Researcher: The target is an AsnC family transcriptional regulator from Micrococcaceae.

Target sequence: MATSKPTRELDGLDAEILLALVEEPDATTVSLAQRLSVSRNTIQARLQKLNDGVLESFQRRITPRALGYEVTAFMNASIRQGYDKQTMQALSEIPEIMEIFATTGDADLRLTIAATSPEDLYRVNHLILDIPGIVRTSTAVVLREFLGYRTKPLLERIAE

Starting binder: EEDYDALAIARELQRLANIAFQKGDKELAVRAIELILEVYRKYESGEMDEEMLEAFARIKEAVEEIQRR

Computed backbone of the complex, before any changes:
């Protein structure tokens, strides 16, 4: 297995490049270089570095609602001791599971689920409960997203 | 003396839905989730009504019944 990777720390220029891209996703290296008073080669090198480990994949920008998945739910799941590997493998094969986190607390996993309807959510929950390593689940339907995912305020702190 | 507002009803319906999920009662689980979404929609419009309270009461009674099994 690879050793621990070097710490990747964003500096002020990295933050300013990212803030510019938040405002203008299509900004060119030329325009970024002009805007930030650095060379094009500097911008290109920074963007390459940012794309390696800082920027997440494009799929994070696609809303499930646009794909017909109008119900979002969070699920806590408990795993039978000794079943971690096969349980994670089985869960990874379910397309409606958008992400899985291991958490502390009374449950072992936190999942984000996208479903097309309440009946579809039941189907997905049933598939998960049928996995031999899953002991129980507790699901909460998302009613509304009051504040969406964002990193801009954090970037602003680094840039200043 | 509990205040039955839409958000409290939606939270209780979610608890009831989770029981129905665990017991494998598909119809009850789906009805509870459908009502959660409807209750919240009517909450946003300010239109909670007696039909919603009656539907909630029926689901609560049904879940209590399957819990006794």

Modeller: All structures and binding effects here are computed rather than measured.

Researcher: The first round combines F21L, A29H and E44F in the binder. Can they be regarded as beneficial?

Modeller: No, they are predicted to be highly detrimental, so the start remains the working design. Binder F21 lies against target Y122, N125 and T139, A29 sits against Y122, and E44 forms a salt bridge with target R144. The variant has no reliable docking position. Losing a ring, crowding Y122 or removing the charge could each contribute.

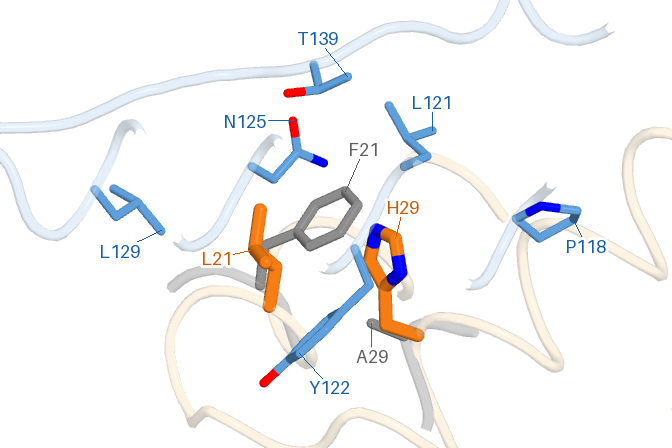
F21L and A29H near target Y122, N125 and T139, with old side chains gray, new ones orange and target residues blue. Here and below, any dashes link polar atoms that lie close in one sampled model; only those that persist from model to model count as bonds in the text.

Researcher: With Y40I, would the binder lose grip?

Modeller: Yes, its predicted grip loosens, so Y40 stays. This second-helix tyrosine rests on target loop residues L143 and R144. With isoleucine the placement becomes uncertain, perhaps because a shorter side chain cannot span both.

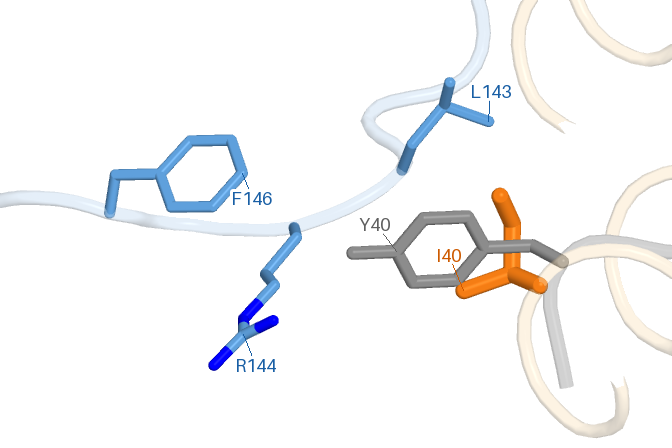
Y40I beside target L143, R144 and F146.

Researcher: If it carried N18F, would binding get stronger?

Modeller: No, it is expected to weaken greatly. N18, in the first helix, meets target strand residues S138 and T139 and hydrogen-bonds to the T139 backbone. Phenylalanine's bulky side chain cannot make that bond, which may explain why no dependable complex emerges. N18 is retained.

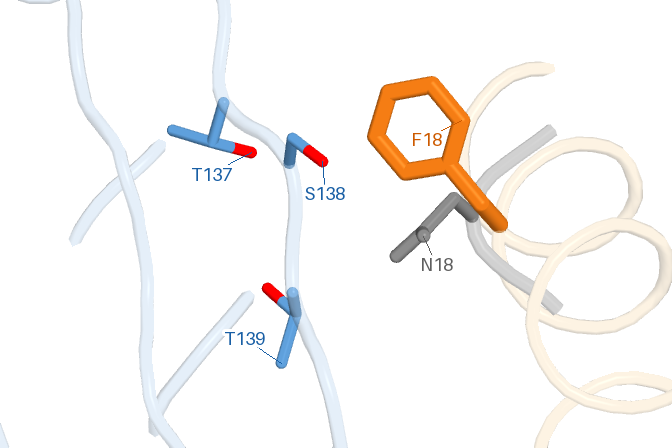
N18F beside target T137, S138 and T139.

Researcher: Does L37V give better affinity than the working design has?

Modeller: No, predicted affinity is poorer, and it is dropped. L37 reaches from the second helix to target P118, whereas the valine variant has no clear binding position. Valine is shorter and less suited to helices, and either might matter.

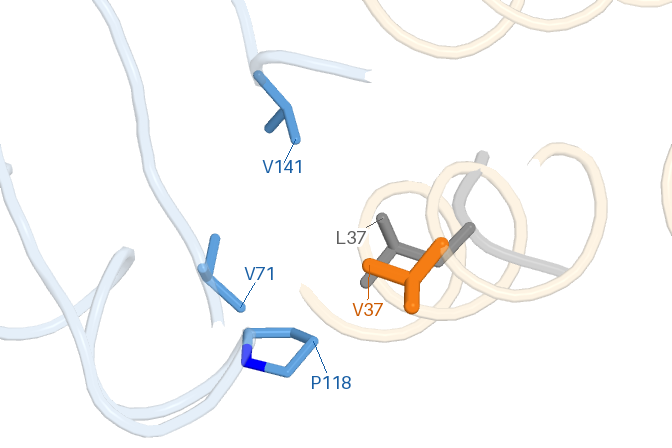
L37V near target V71, P118 and V141.

Researcher: After A10I, does the binder attach better?

Modeller: Yes, it is predicted to attach better, and A10I enters the working design. The first-helix alanine only grazes target L143, while isoleucine settles against it. That added hydrophobic contact apparently outweighs losses elsewhere: binder Q14, Q22 and L37 ease away from target T139, R136 and P118, respectively.

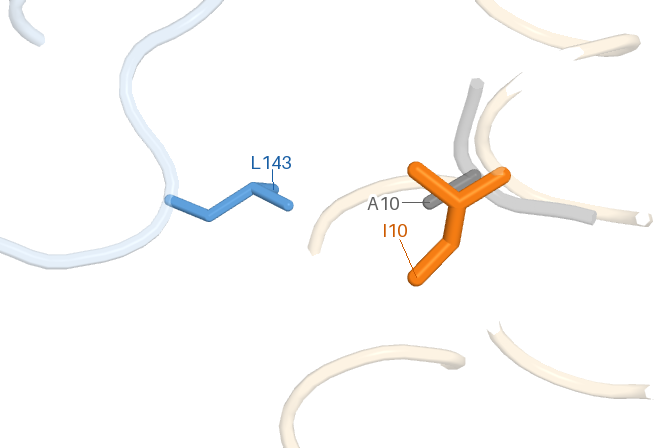
A10I beside target L143.

Researcher: Does a variant with N18R, Q22Y and Y40M lose affinity?

Modeller: Yes, the predicted loss is large, and none is kept. It replaces N18 at the target's strand, Y40 at its loop, and Q22, which just brushes target L129 and T137. No trustworthy arrangement results. Positions 18 and 40 have each suffered from single mutations, so Q22Y cannot be judged separately.

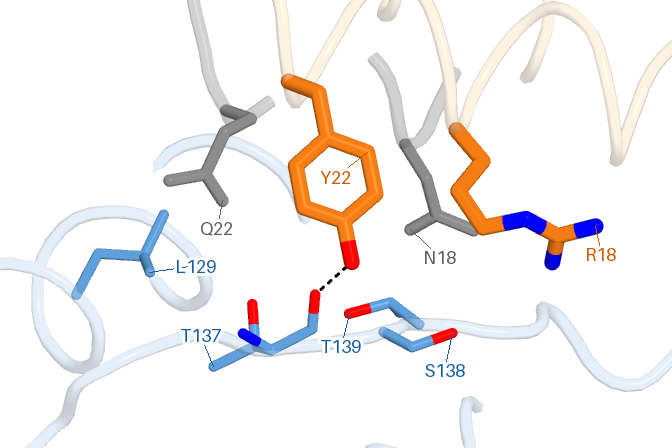
N18R and Q22Y near target L129, T137, S138 and T139.

Researcher: Are I36Y, L37I and Y40M together beneficial?

Modeller: No, they are computed to be strongly detrimental and are discarded. Binder I36 lightly touches target L143, and L37 skims V71, P118 and V141. The variant's docking is unresolved. Losing the Y40 ring is a plausible cause, though the other mutations may share responsibility.

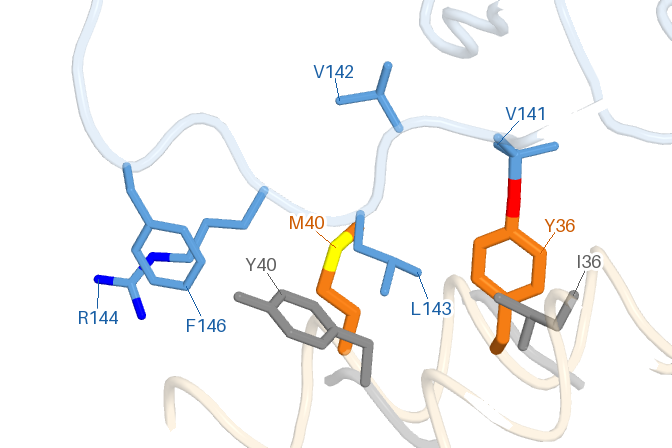
Y40M and I36Y near target V141, L143 and R144.

Researcher: Would Y40N loosen the grip?

Modeller: Yes, the modelled grip loosens, so tyrosine remains. Asparagine still touches target L143 and even hydrogen-bonds to its backbone, but gives up the contact with R144. As with Y40I, this suggests that the ring's broad coverage matters, and a new hydrogen bond does not make up for it.

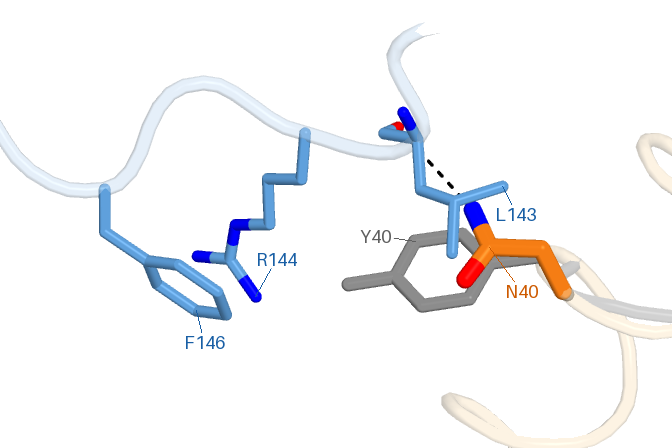
Y40N beside target L143, R144 and F146.

Researcher: Would I66L strengthen binding?

Modeller: No, predicted binding stays about the same, as does the working design. Position 66 is in the binder's third helix, and neither side chain makes lasting contact with the target.

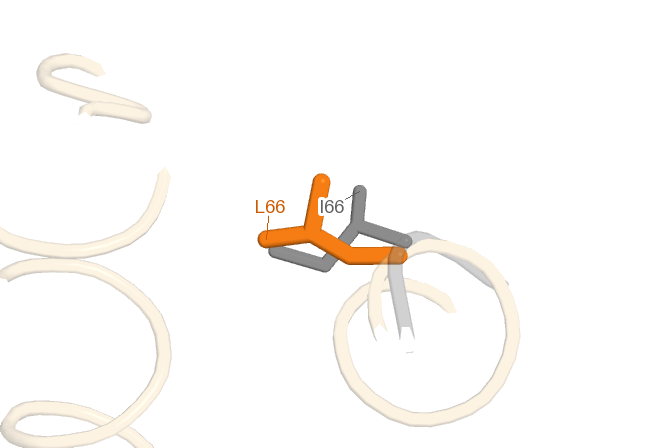
I66L, with no target residue close enough to be drawn.

Researcher: Does V30N improve affinity?

Modeller: No, predicted affinity is much poorer, so V30 stays. This second-helix valine nestles against P118, E119 and Y122 of a target helix. Asparagine leaves the complex ill-defined, probably because a polar amide is a poor partner for the proline and tyrosine rings.

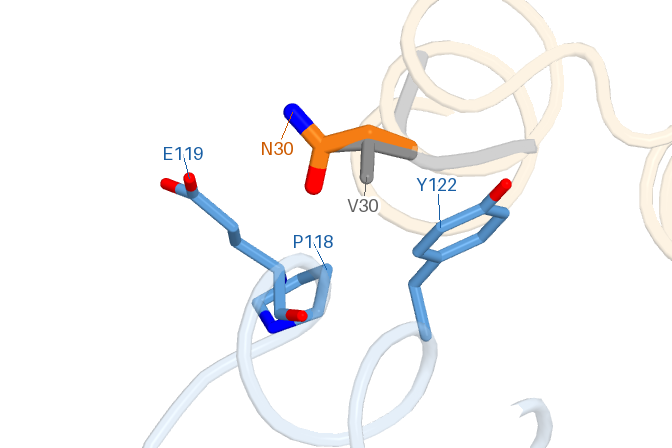
V30N beside target P118, E119 and Y122.

Researcher: Does the binder attach better after Q14N?

Modeller: Yes, better attachment is predicted, and Q14N joins A10I. In the working design, Q14 leans from the first helix onto target A140. Asparagine instead hydrogen-bonds to the backbone of T139 and V141, as glutamine does in the starting design. The shorter amide seems better placed to meet this strand with I10 present.

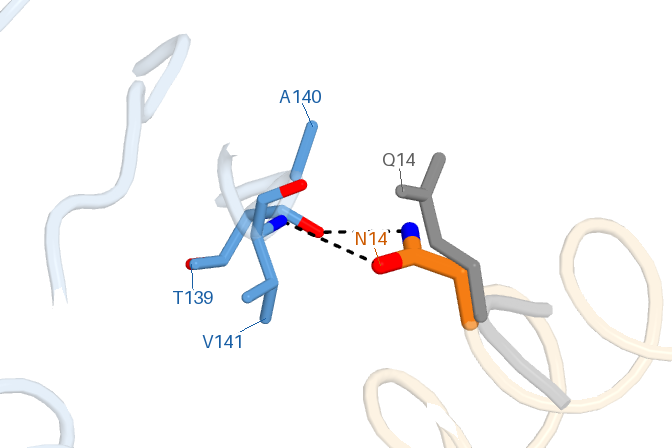
Q14N beside target T139, A140 and V141.

Researcher: Is affinity lost with N14D, F21Y and E44L?

Modeller: Yes, predicted affinity falls sharply, and all are rejected. Y21 keeps phenylalanine's target partners, but D14 loses the backbone hydrogen bonds, L44 loses the salt bridge to R144, and binder I33 slips off target L121. Aspartate lacks asparagine's hydrogen-bond donor, making it a suspect, though its effect is not isolated.

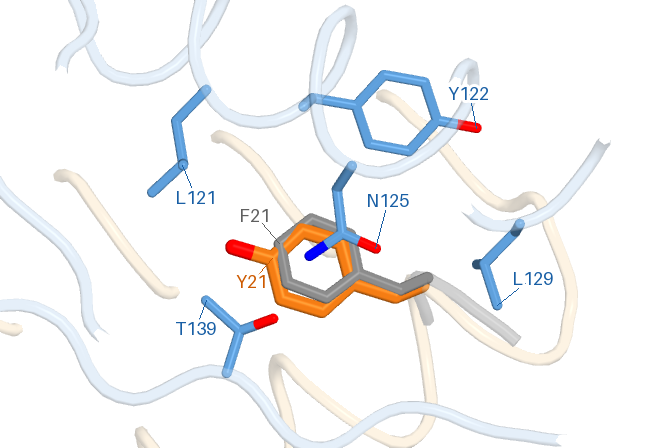
F21Y beside target Y122, N125 and T139.

Researcher: Is E44Q beneficial?

Modeller: No, it is predicted to be inconsequential and is not adopted. Neutral glutamine loses the salt bridge and scarcely reaches target R144. That bridge therefore seems to add little, so its loss alone is unlikely to explain the earlier setbacks involving position 44.

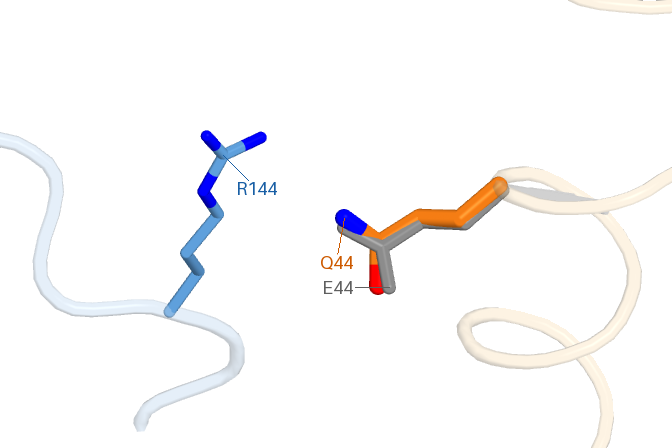
E44Q beside target R144.

Researcher: Would the K26I variant lose grip?

Modeller: Yes, its predicted grip loosens greatly, so it is set aside. K26, at the start of the second helix, lies along target Y122 and forms a salt bridge with E119. With isoleucine, no credible docking emerges. Charge, reach and shape all change, so the cause is unclear.

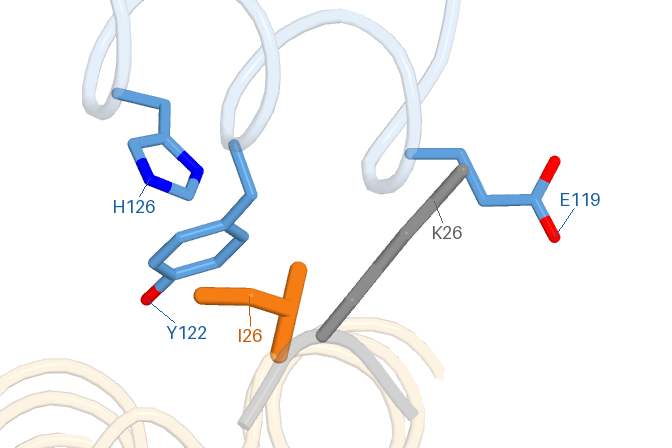
K26I near target E119, Y122 and H126.

Researcher: If the binder carried K26E, L37Y and M48F, would binding get stronger?

Modeller: Yes, it is predicted to strengthen, and all three enter the working design. Y37 rests firmly on target V71, which leucine only skims. E26 keeps the Y122 contact without the salt bridge, and F48, in a binder loop, stays off the interface. Meanwhile, binder E34 approaches the like-charged target E119, and I33 leaves L121.

Y37 could be filling hydrophobic space, but no mutation can take sole credit. The K26 salt bridge looks dispensable here, so K26I may suffer more from its short, branched, nonpolar side chain.

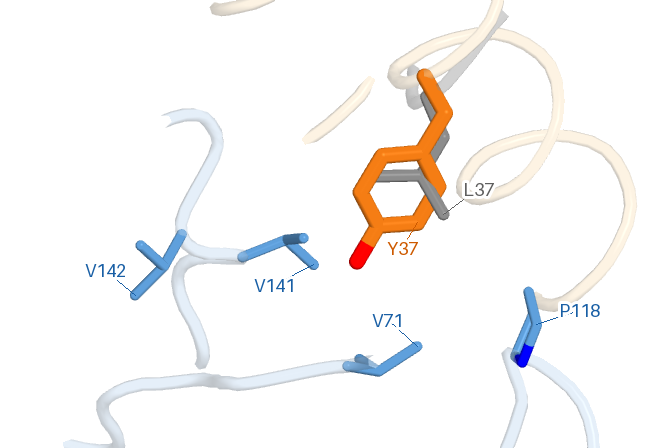
L37Y near target V71, P118 and V141.

Researcher: Does I33L give better affinity?

Modeller: No, predicted affinity is about equal, and I33 remains. Both second-helix side chains contact target P118. Leucine also reaches L121, and binder Y37 gains contact with target L143. The contacts do not explain why this brings no gain.

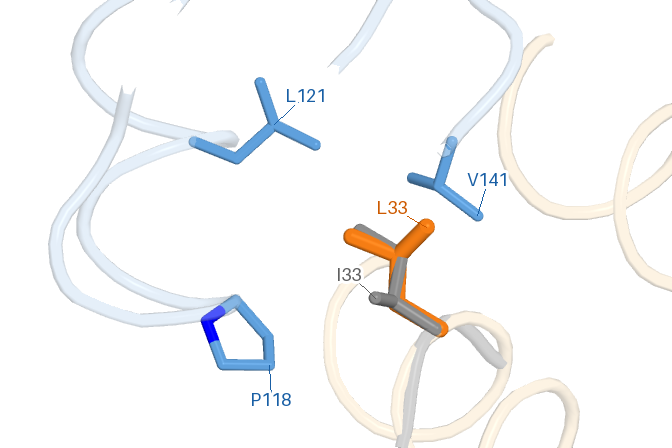
I33L near target P118, L121 and V141.

Researcher: Is attachment better after Q22S?

Modeller: No, it is expected to be about as before, so Q22 stays. Glutamine and serine both merely brush target L129, suggesting that this first-helix position contributes little.

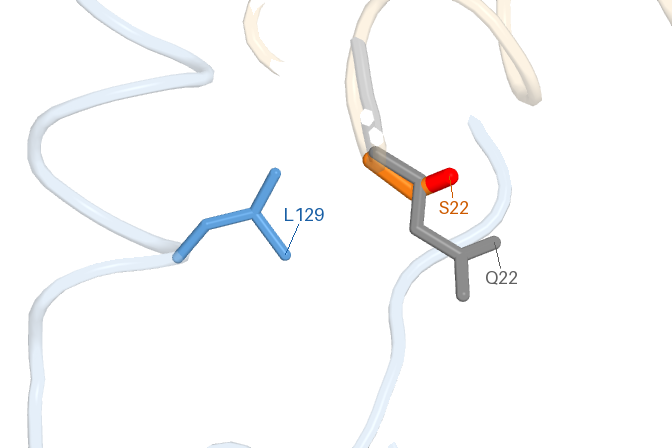
Q22S near target L129.

Researcher: Do I33A, Y40K and E44A together cost affinity?

Modeller: Yes, a great deal in the prediction, and they are dropped. They remove the bulk against target P118, the ring over L143 and R144, and the salt bridge, leaving no convincing placement. K40 might also repel R144. Given E44Q, I suspect positions 33 and 40 more, without being able to separate them.

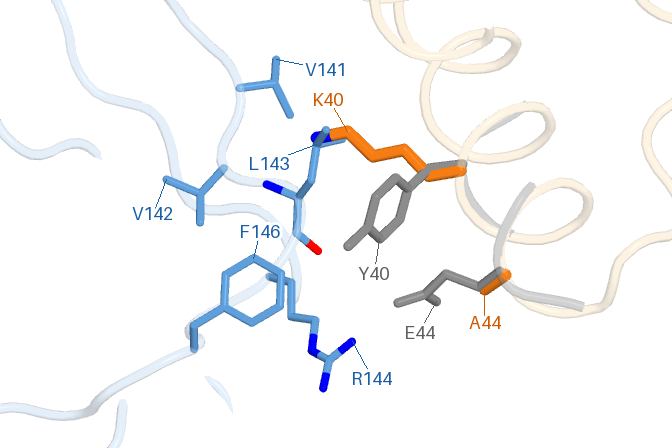
Y40K and E44A near target L143 and R144, with the variant laid onto the working design's pose.

Researcher: Which design is best overall?

Modeller: The one carrying A10I, Q14N, K26E, L37Y and M48F. It is predicted to bind far better than the start, with a confidently modelled interface.

Final sequence: EEDYDALAIIRELNRLANIAFQKGDEELAVRAIELIYEVYRKYESGEFDEEMLEAFARIKEAVEEIQRR

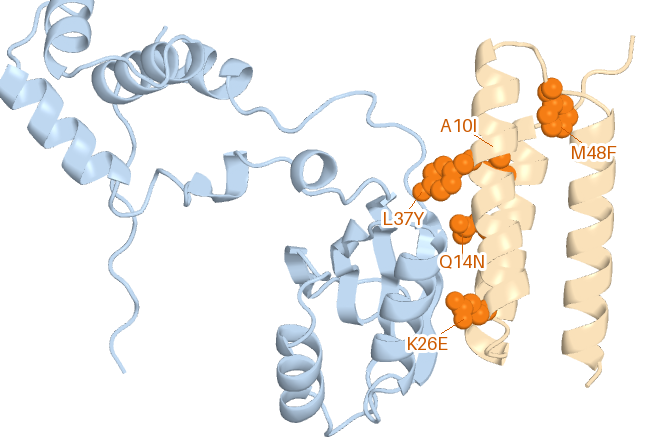
The final complex, with the target pale blue, the binder pale orange and side chains that differ from the start as orange spheres.

Researcher: What does this target want from a binder?

Modeller: The predictions favor short amides at binder positions 14 and 18, hydrogen-bonding to the target strand at T139, with hydrophobic contact on either side. On one side, binder F21, A29, V30 and I33 cover the target helix around P118 and Y122, and position 33 also accepts leucine. On the other, binder I10 and Y40 cover target L143, with Y40 extending to R144. Binder Y37 against target V71 and E26 against Y122 are supported only in combination, alongside F48.

The predictions argue against phenylalanine at binder position 18, isoleucine at 26, asparagine at 30, valine at 37 and smaller replacements for Y40. Positions 22, 44 and 66 tolerate the single mutations tried, and the salt bridges appear to matter less than close hydrophobic fit and backbone hydrogen bonds to the strand.